# Antibody Fv variants against the UPF0102 protein DCR65_00525

The target is the UPF0102 protein DCR65_00525 from Gammaproteobacteria.

Target sequence: MTRHVEPPAPPADQRHARGRAAEQAALTAAESAGFSLVARNYRCRRGEIDLILTDQGVLVFVEVRYRSHPAFGDGAASITATKRRRIIAAATHFLGTCYRRTLPPCRFDVVSVSPPNYRVDWIRNAFGLDF

Starting Fv, with VH and VL each numbered sequentially: VH: QVQLVQSGAEVKKPGASVKVSCKASGYTFEDYFMHWVRQAPGQGLEWIGYIDPYTGKPYYNQKFKNRVTMTRDTSTSTAYMELSRLRSEDTAVYYCARSDDADPASLFAMDIWGQGTTLTVSS VL: DIQMTQSPSSLSASVGDRVTITCKASQSLRFFGVNLLNWYQQKPGKAPKLLIYAASTLQSGVPSRFSGSGSGTDFTLTISPVQAEDFATYYCQQGYSTPLTFGAGTKLELK

All structures and binding effects described here come from computation rather than measurement.

## 1. VL Tyr96→Trp/Thr98→Arg

VL Tyr96→Trp/Thr98→Arg leaves predicted binding essentially unchanged. In CDR-L3, Trp96 still lies against target Thr102 but loses the tyrosine's packing and hydrogen bond with Leu103. Arg98 trades the threonine's contacts with target Arg100 for hydrogen bonds to the backbone of Leu95, Gly96 and Tyr99. Gains and losses may cancel, and the starting Fv remains the parent sequence.

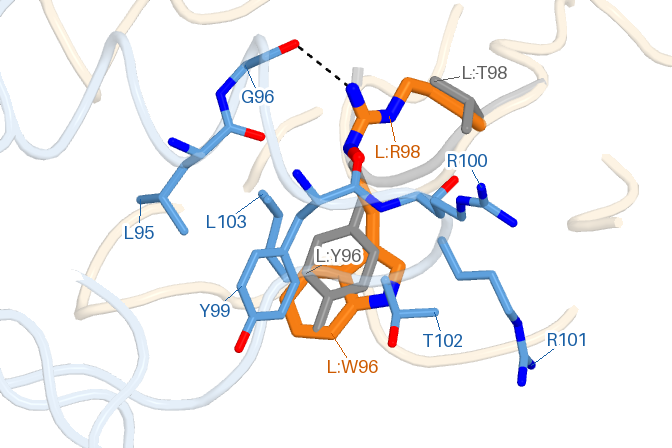
VL Tyr96→Trp/Thr98→Arg, with old side chains in gray, new ones in orange, and target Leu95, Gly96 and Tyr99 to Leu103 in blue. Only one of the repeated predictions is pictured each time, with dashes for its possible hydrogen bonds; the text counts only contacts that most of the models share.

## 2. VL Ser97→Trp

VL Ser97→Trp underperforms in silico and is discarded. The serine hydrogen-bonds to the backbone of target Arg101, whereas the variant cannot be placed reliably. An indole may be too bulky this close to the target's main chain, although no contacts are available to confirm it.

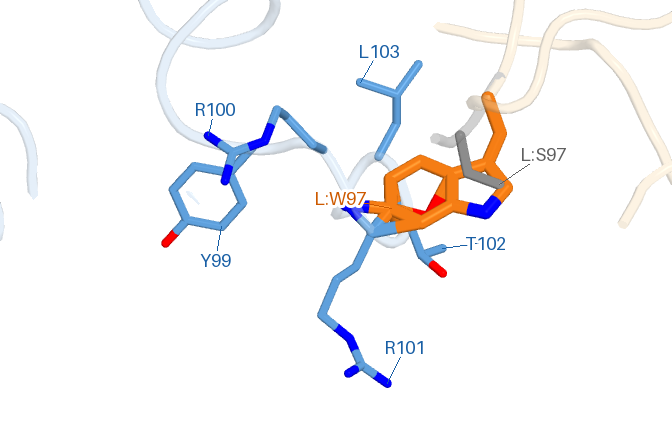
VL Ser97→Trp beside target residues Tyr99 to Leu103.

## 3. VH Asp103→Gln

VH Asp103→Gln is computed to be neutral, so the parent sequence stands. Both side chains only graze target Thr92, suggesting that the charge at this CDR-H3 position contributes little.

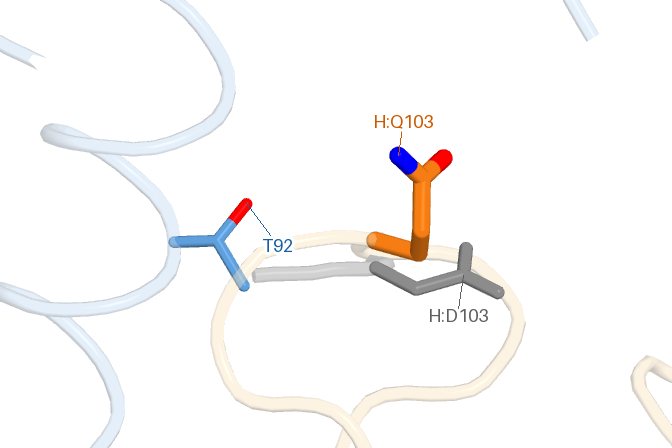
VH Asp103→Gln with target Thr92.

## 4. VH Asp52→Leu/VL Val34→Met

With VH Asp52→Leu/VL Val34→Met, computed binding holds level, and neither mutation is kept. In CDR-H2, leucine replaces hydrogen bonds to target His93 and Thr97 with packing against Thr97, and VH Phe33 loses touch with His93. VL Met34 reaches target Leu129, where valine had no consistent partner. New nonpolar contact may offset the polar losses.

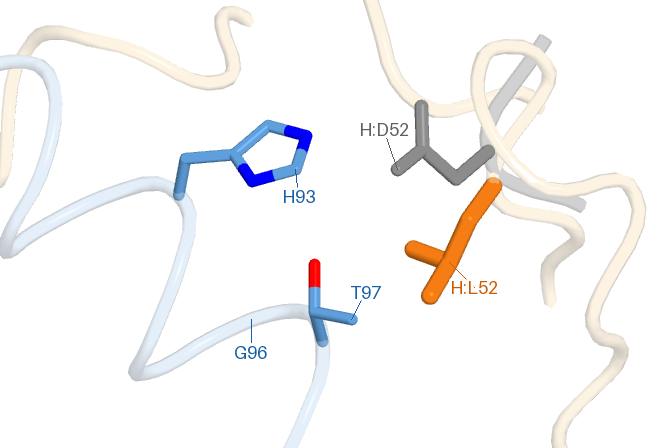
VH Asp52→Leu near target His93, Gly96 and Thr97.

## 5. VL Ser97→Gly

Predicted binding is about the same after VL Ser97→Gly, which is not adopted. The hydrogen bond to the target Arg101 backbone disappears, while target Thr97 exchanges its bond with VH Asp52 for contact with VH Phe33. Taken with round 2, this suggests that VL position 97 tolerates losing its hydroxyl better than gaining bulk.

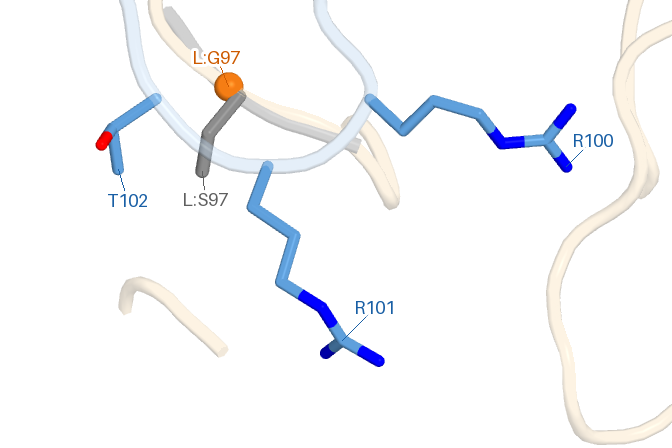
VL Ser97→Gly alongside target Arg100, Arg101 and Thr102.

## 6. VH Asp101→Pro

VH Asp101→Pro outperforms the parent sequence in silico by a wide margin and replaces it. The aspartate forms a salt bridge with target Arg46 and meets His93 through packing and a main-chain hydrogen bond. Proline merely brushes these residues, Ala89 and Thr92. Elsewhere, VH Asp103 settles against target Ile88 and VH Leu107 against Thr92, although VH Asp31 loses its own salt bridge to Arg46.

The contacts alone do not explain so large a gain. Because proline restricts backbone rotation, it may hold CDR-H3 in a shape that better fits the target helix.

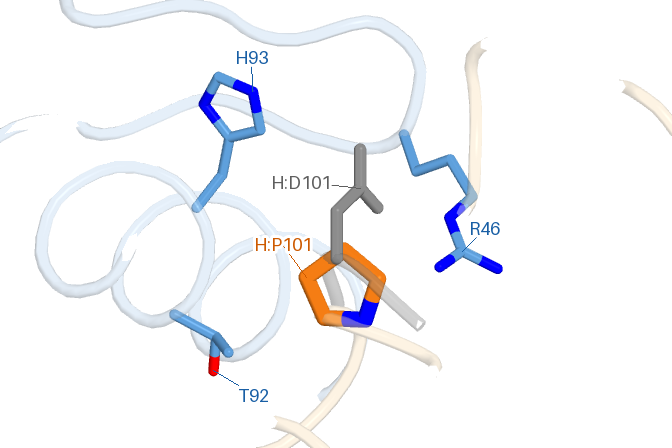
VH Asp101→Pro with target Arg46, Thr92 and His93.

## 7. VL Thr98→Arg

The modelled interface improves with VL Thr98→Arg alone, and the mutation is carried forward. Arginine retains the threonine's main-chain pairing with target Arg101 and adds hydrogen bonds, notably to the backbone of Gly96 and Arg100. Nearby, VL Tyr96 gains a main-chain bond with target Leu103, and VL Ser97 bonds to Thr102.

A guanidinium group suits exposed carbonyls and probably anchors CDR-L3 where the target helix gives way to a loop. In round 1, the accompanying tryptophan or the absence of VH Pro101 may have masked this benefit.

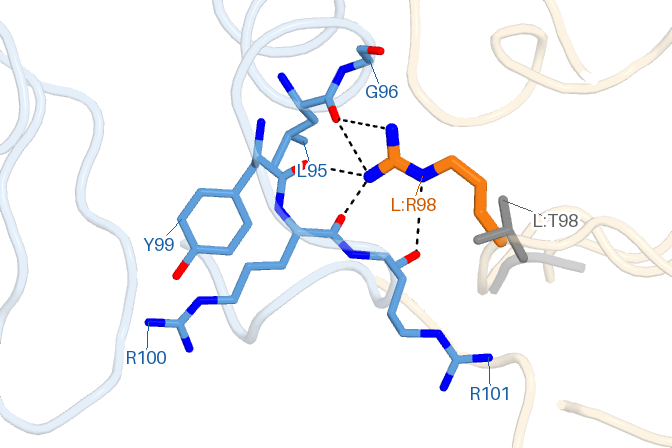
VL Thr98→Arg among target Leu95, Gly96, Tyr99, Arg100 and Arg101.

## 8. VL Tyr96→Arg

VL Tyr96→Arg makes no clear difference to computed binding and is not retained. Arginine preserves the main-chain bond with target Leu103, bonds further to that backbone, and shifts its packing from Thr102 to Leu103. VH Tyr50 and Lys57 lose packing against the target helix. Backbone pairing may matter more here than the aromatic ring.

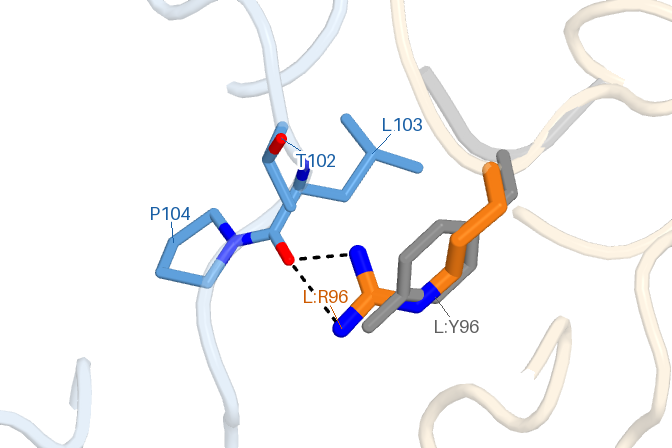
VL Tyr96→Arg next to target Thr102, Leu103 and Pro104.

## 9. VH Tyr54→Asp/VL Phe32→Met

Computed binding goes up with VH Tyr54→Asp/VL Phe32→Met, and both enter the parent sequence. Asp54 rests against target Arg45 as the tyrosine did, bringing a complementary charge although no salt bridge is modelled. Met32 keeps the phenylalanine's contacts with target Cys106, Phe108 and Leu129 but releases Arg107, and VL Tyr53 now meets target Phe131. Either charge matching or methionine's flexibility could be responsible, since neither mutation is tested alone.

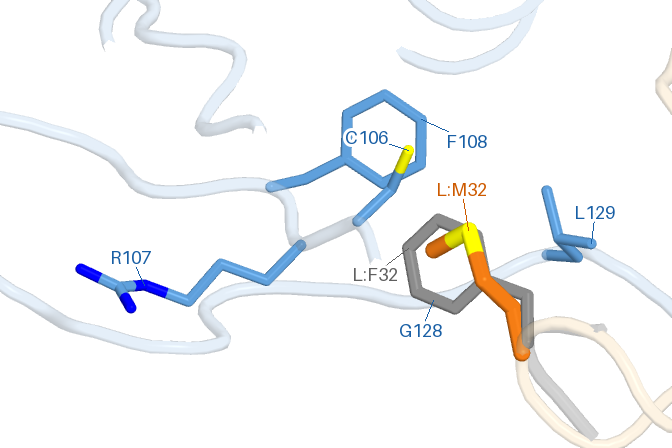
VL Phe32→Met with target Cys106, Arg107, Phe108 and Leu129.

## 10. VH Asp103→Ser/VL Phe31→Gly

VH Asp103→Ser/VL Phe31→Gly is computed to be unfavorable and is dropped. Glycine removes the CDR-L1 ring that covered target Leu95, Leu103 and Cys106, while serine only skims target Ile88, on which the aspartate rested. Target Phe131 also loses contact with VH Ala105, VL Val34 and VL Tyr53. Since VH position 103 accepted glutamine earlier, the uncovered hydrophobic patch is the likelier cause, though the pair does not isolate it.

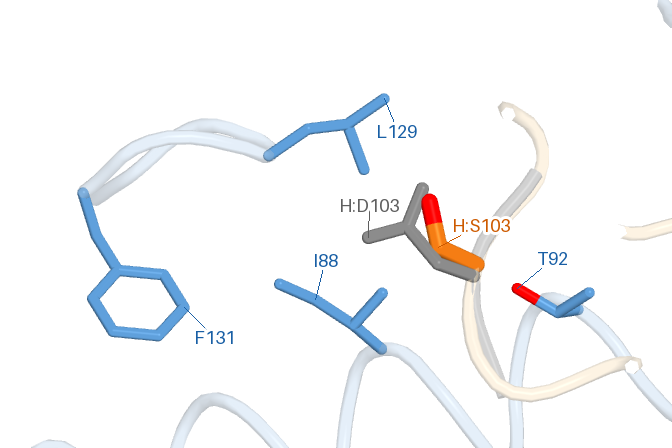
VH Asp103→Ser near target Ile88, Thr92, Leu129 and Phe131.

## 11. VL Tyr53→Glu

VL Tyr53→Glu performs on a par with the parent sequence in silico, and tyrosine stays. This framework position lets go of target Phe131, as do VH Ala105 and VL Val34. Packing around the target's terminal residue therefore appears dispensable.

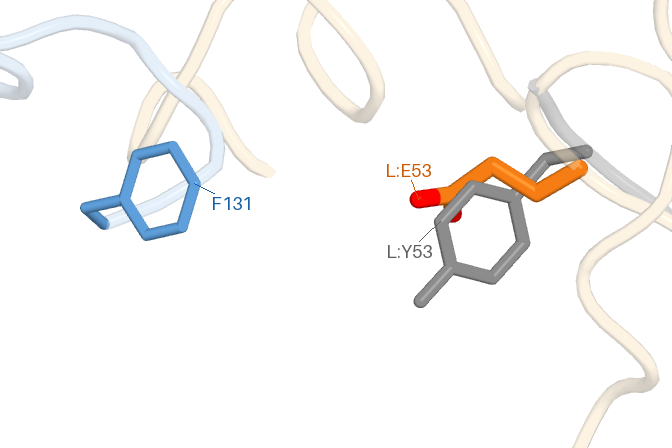
VL Tyr53→Glu and target Phe131.

## 12. VH Pro104→Asn

Predicted binding is sharply reduced by VH Pro104→Asn, which is rejected. Proline sits against target Thr92 and Leu129, but the asparagine variant yields no trustworthy binding geometry. A flexible, polar residue plausibly sacrifices both nonpolar packing and the rigidity of CDR-H3.

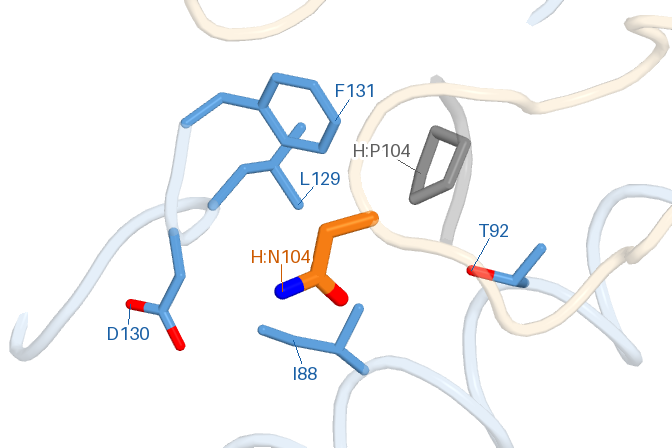
VH Pro104→Asn superimposed on the parent's pose, with target Ile88, Thr92 and Leu129 to Phe131.

## 13. VL Phe31→Leu

Computed binding barely moves with VL Phe31→Leu, leaving the parent sequence in place. Leucine maintains contact with target Leu103 but not Leu95 or Cys106, and VH Phe108 now also touches Leu103. Compared with the glycine of round 10, a smaller hydrophobic side chain seems to cover enough of this patch.

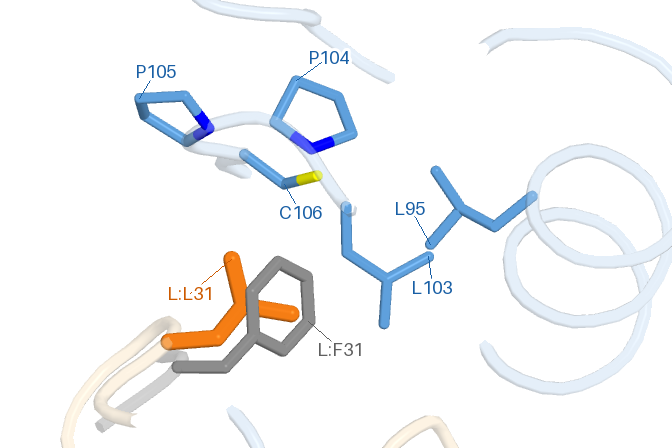
VL Phe31→Leu beside target Leu95 and Leu103 to Cys106.

## 14. VH Leu107→Met

VH Leu107→Met is neutral in silico and is set aside. Leucine lies against target Thr92 and Gly96, whereas methionine keeps only Thr92. Target Tyr99 loses contact with VH Tyr59, but its backbone gains a bond from VL Arg98. A flexible nonpolar residue of similar size apparently serves equally well against the helix.

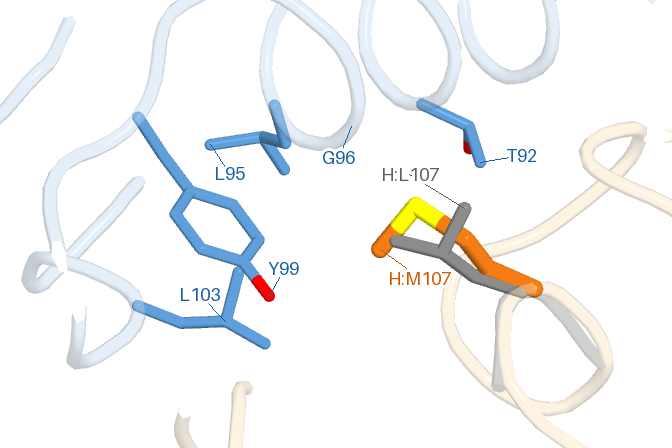
VH Leu107→Met with target Thr92, Leu95, Gly96, Tyr99 and Leu103.

## 15. VH Tyr50→Phe/Tyr59→Phe

After VH Tyr50→Phe/Tyr59→Phe, predicted binding is effectively unchanged, and both tyrosines remain. Phe50 cannot make the hydrogen bond to the target Gly96 backbone, and the ring at position 59 moves from target Tyr99 to Thr97. Neither CDR-H2 hydroxyl seems essential, though small rearrangements around VH Phe33 and CDR-L3 may compensate.

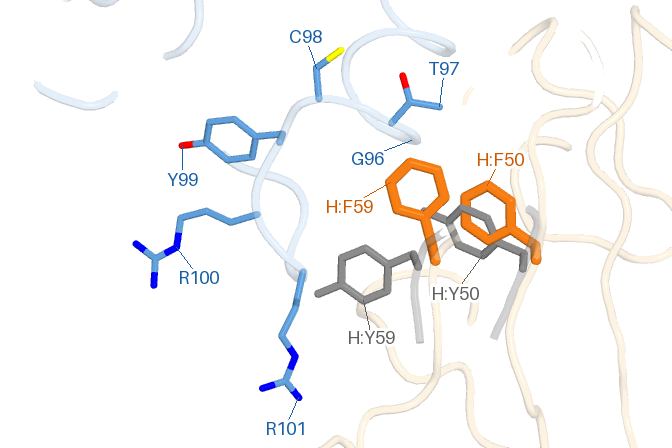
VH Tyr50→Phe/Tyr59→Phe along target residues Gly96 to Arg101.

## 16. VH Pro101→Asp

The modelled interface deteriorates severely with VH Pro101→Asp, so proline is retained. Aspartate recovers the salt bridge to target Arg46 and the contacts with His93 that proline lacks. The rest of CDR-H3 shifts, with VH Ala102 meeting target Arg46 and Ala89 and VH Leu107 leaving Gly96. This mirrors round 6 and supports the inference that loop shape outweighs these polar contacts.

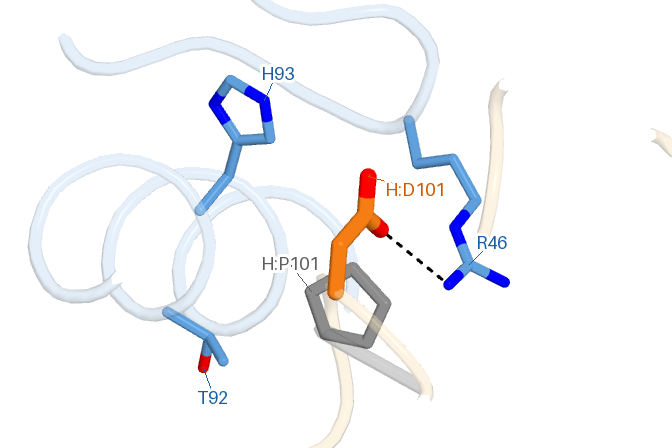
VH Pro101→Asp with target Arg46, Thr92 and His93.

## 17. VH Thr28→Ser/Leu107→Tyr

Computed binding goes down steeply with VH Thr28→Ser/Leu107→Tyr, and the pair is discarded. Ser28 hydrogen-bonds to target Arg45, which threonine scarcely reached. Tyr107 keeps target Thr92, extends to Leu95 and Leu103, and replaces packing on Gly96 with a bond to its backbone.

These added contacts do not account for the loss. However, VH Pro101 now pairs with target His93 and VH Ala102 meets Arg46, resembling round 16. The large ring may displace CDR-H3 where methionine did not, although a role for Ser28 cannot be excluded.

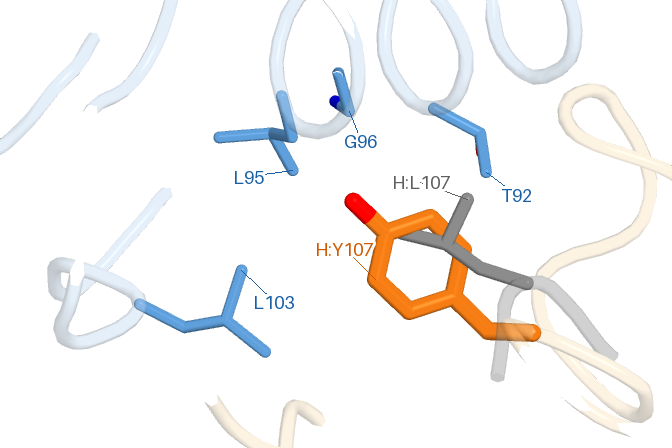
VH Leu107→Tyr among target Thr92, Leu95, Gly96 and Leu103.

## The resulting Fv and the target's preferences

The best variant is that of round 9, which far outperforms the starting Fv in silico and has a confidently predicted interface. It carries VH Tyr54→Asp/Asp101→Pro and VL Phe32→Met/Thr98→Arg.

Final sequence: VH: QVQLVQSGAEVKKPGASVKVSCKASGYTFEDYFMHWVRQAPGQGLEWIGYIDPDTGKPYYNQKFKNRVTMTRDTSTSTAYMELSRLRSEDTAVYYCARSDPADPASLFAMDIWGQGTTLTVSS VL: DIQMTQSPSSLSASVGDRVTITCKASQSLRFMGVNLLNWYQQKPGKAPKLLIYAASTLQSGVPSRFSGSGSGTDFTLTISPVQAEDFATYYCQQGYSRPLTFGAGTKLELK

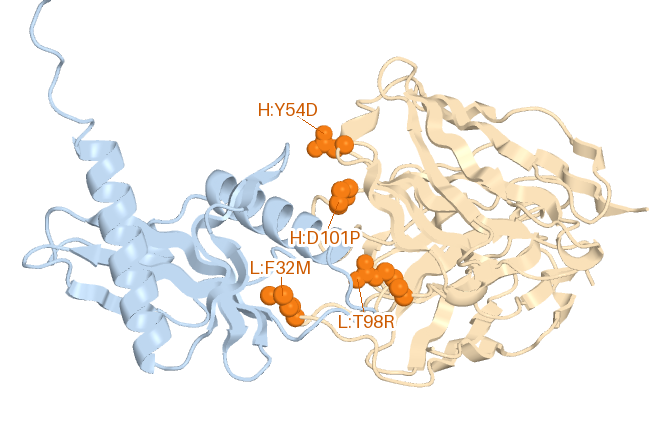
The whole final complex, with the target in pale blue, the Fv in pale orange and side chains that differ from the start as orange spheres.

Against the target helix spanning Ile88 to Thr97, the predictions favor a CDR-H3 with prolines at VH 101 and 104 and a medium-sized nonpolar residue, leucine or methionine, at VH 107. At the end of that helix and along the following loop, they favor hydrogen bonds to the target backbone, made by arginine at VL 98 and the main chain of VL 96.

The target patch formed by Leu95, Leu103, Cys106, Phe108 and Leu129 is best met in these models by hydrophobic residues at VL 31 and 32. Acidic VH Asp31, Asp54 and Asp100 face target Arg45 and Arg46, although their individual contributions are untested. Contact with target Phe131 and the hydroxyls of VH Tyr50 and Tyr59 appear optional.

The predictions disfavor aspartate at VH 101 despite its salt bridge, as well as asparagine at VH 104 and tryptophan at VL 97. On the weaker evidence of paired mutations, they also argue against glycine at VL 31 and tyrosine at VH 107.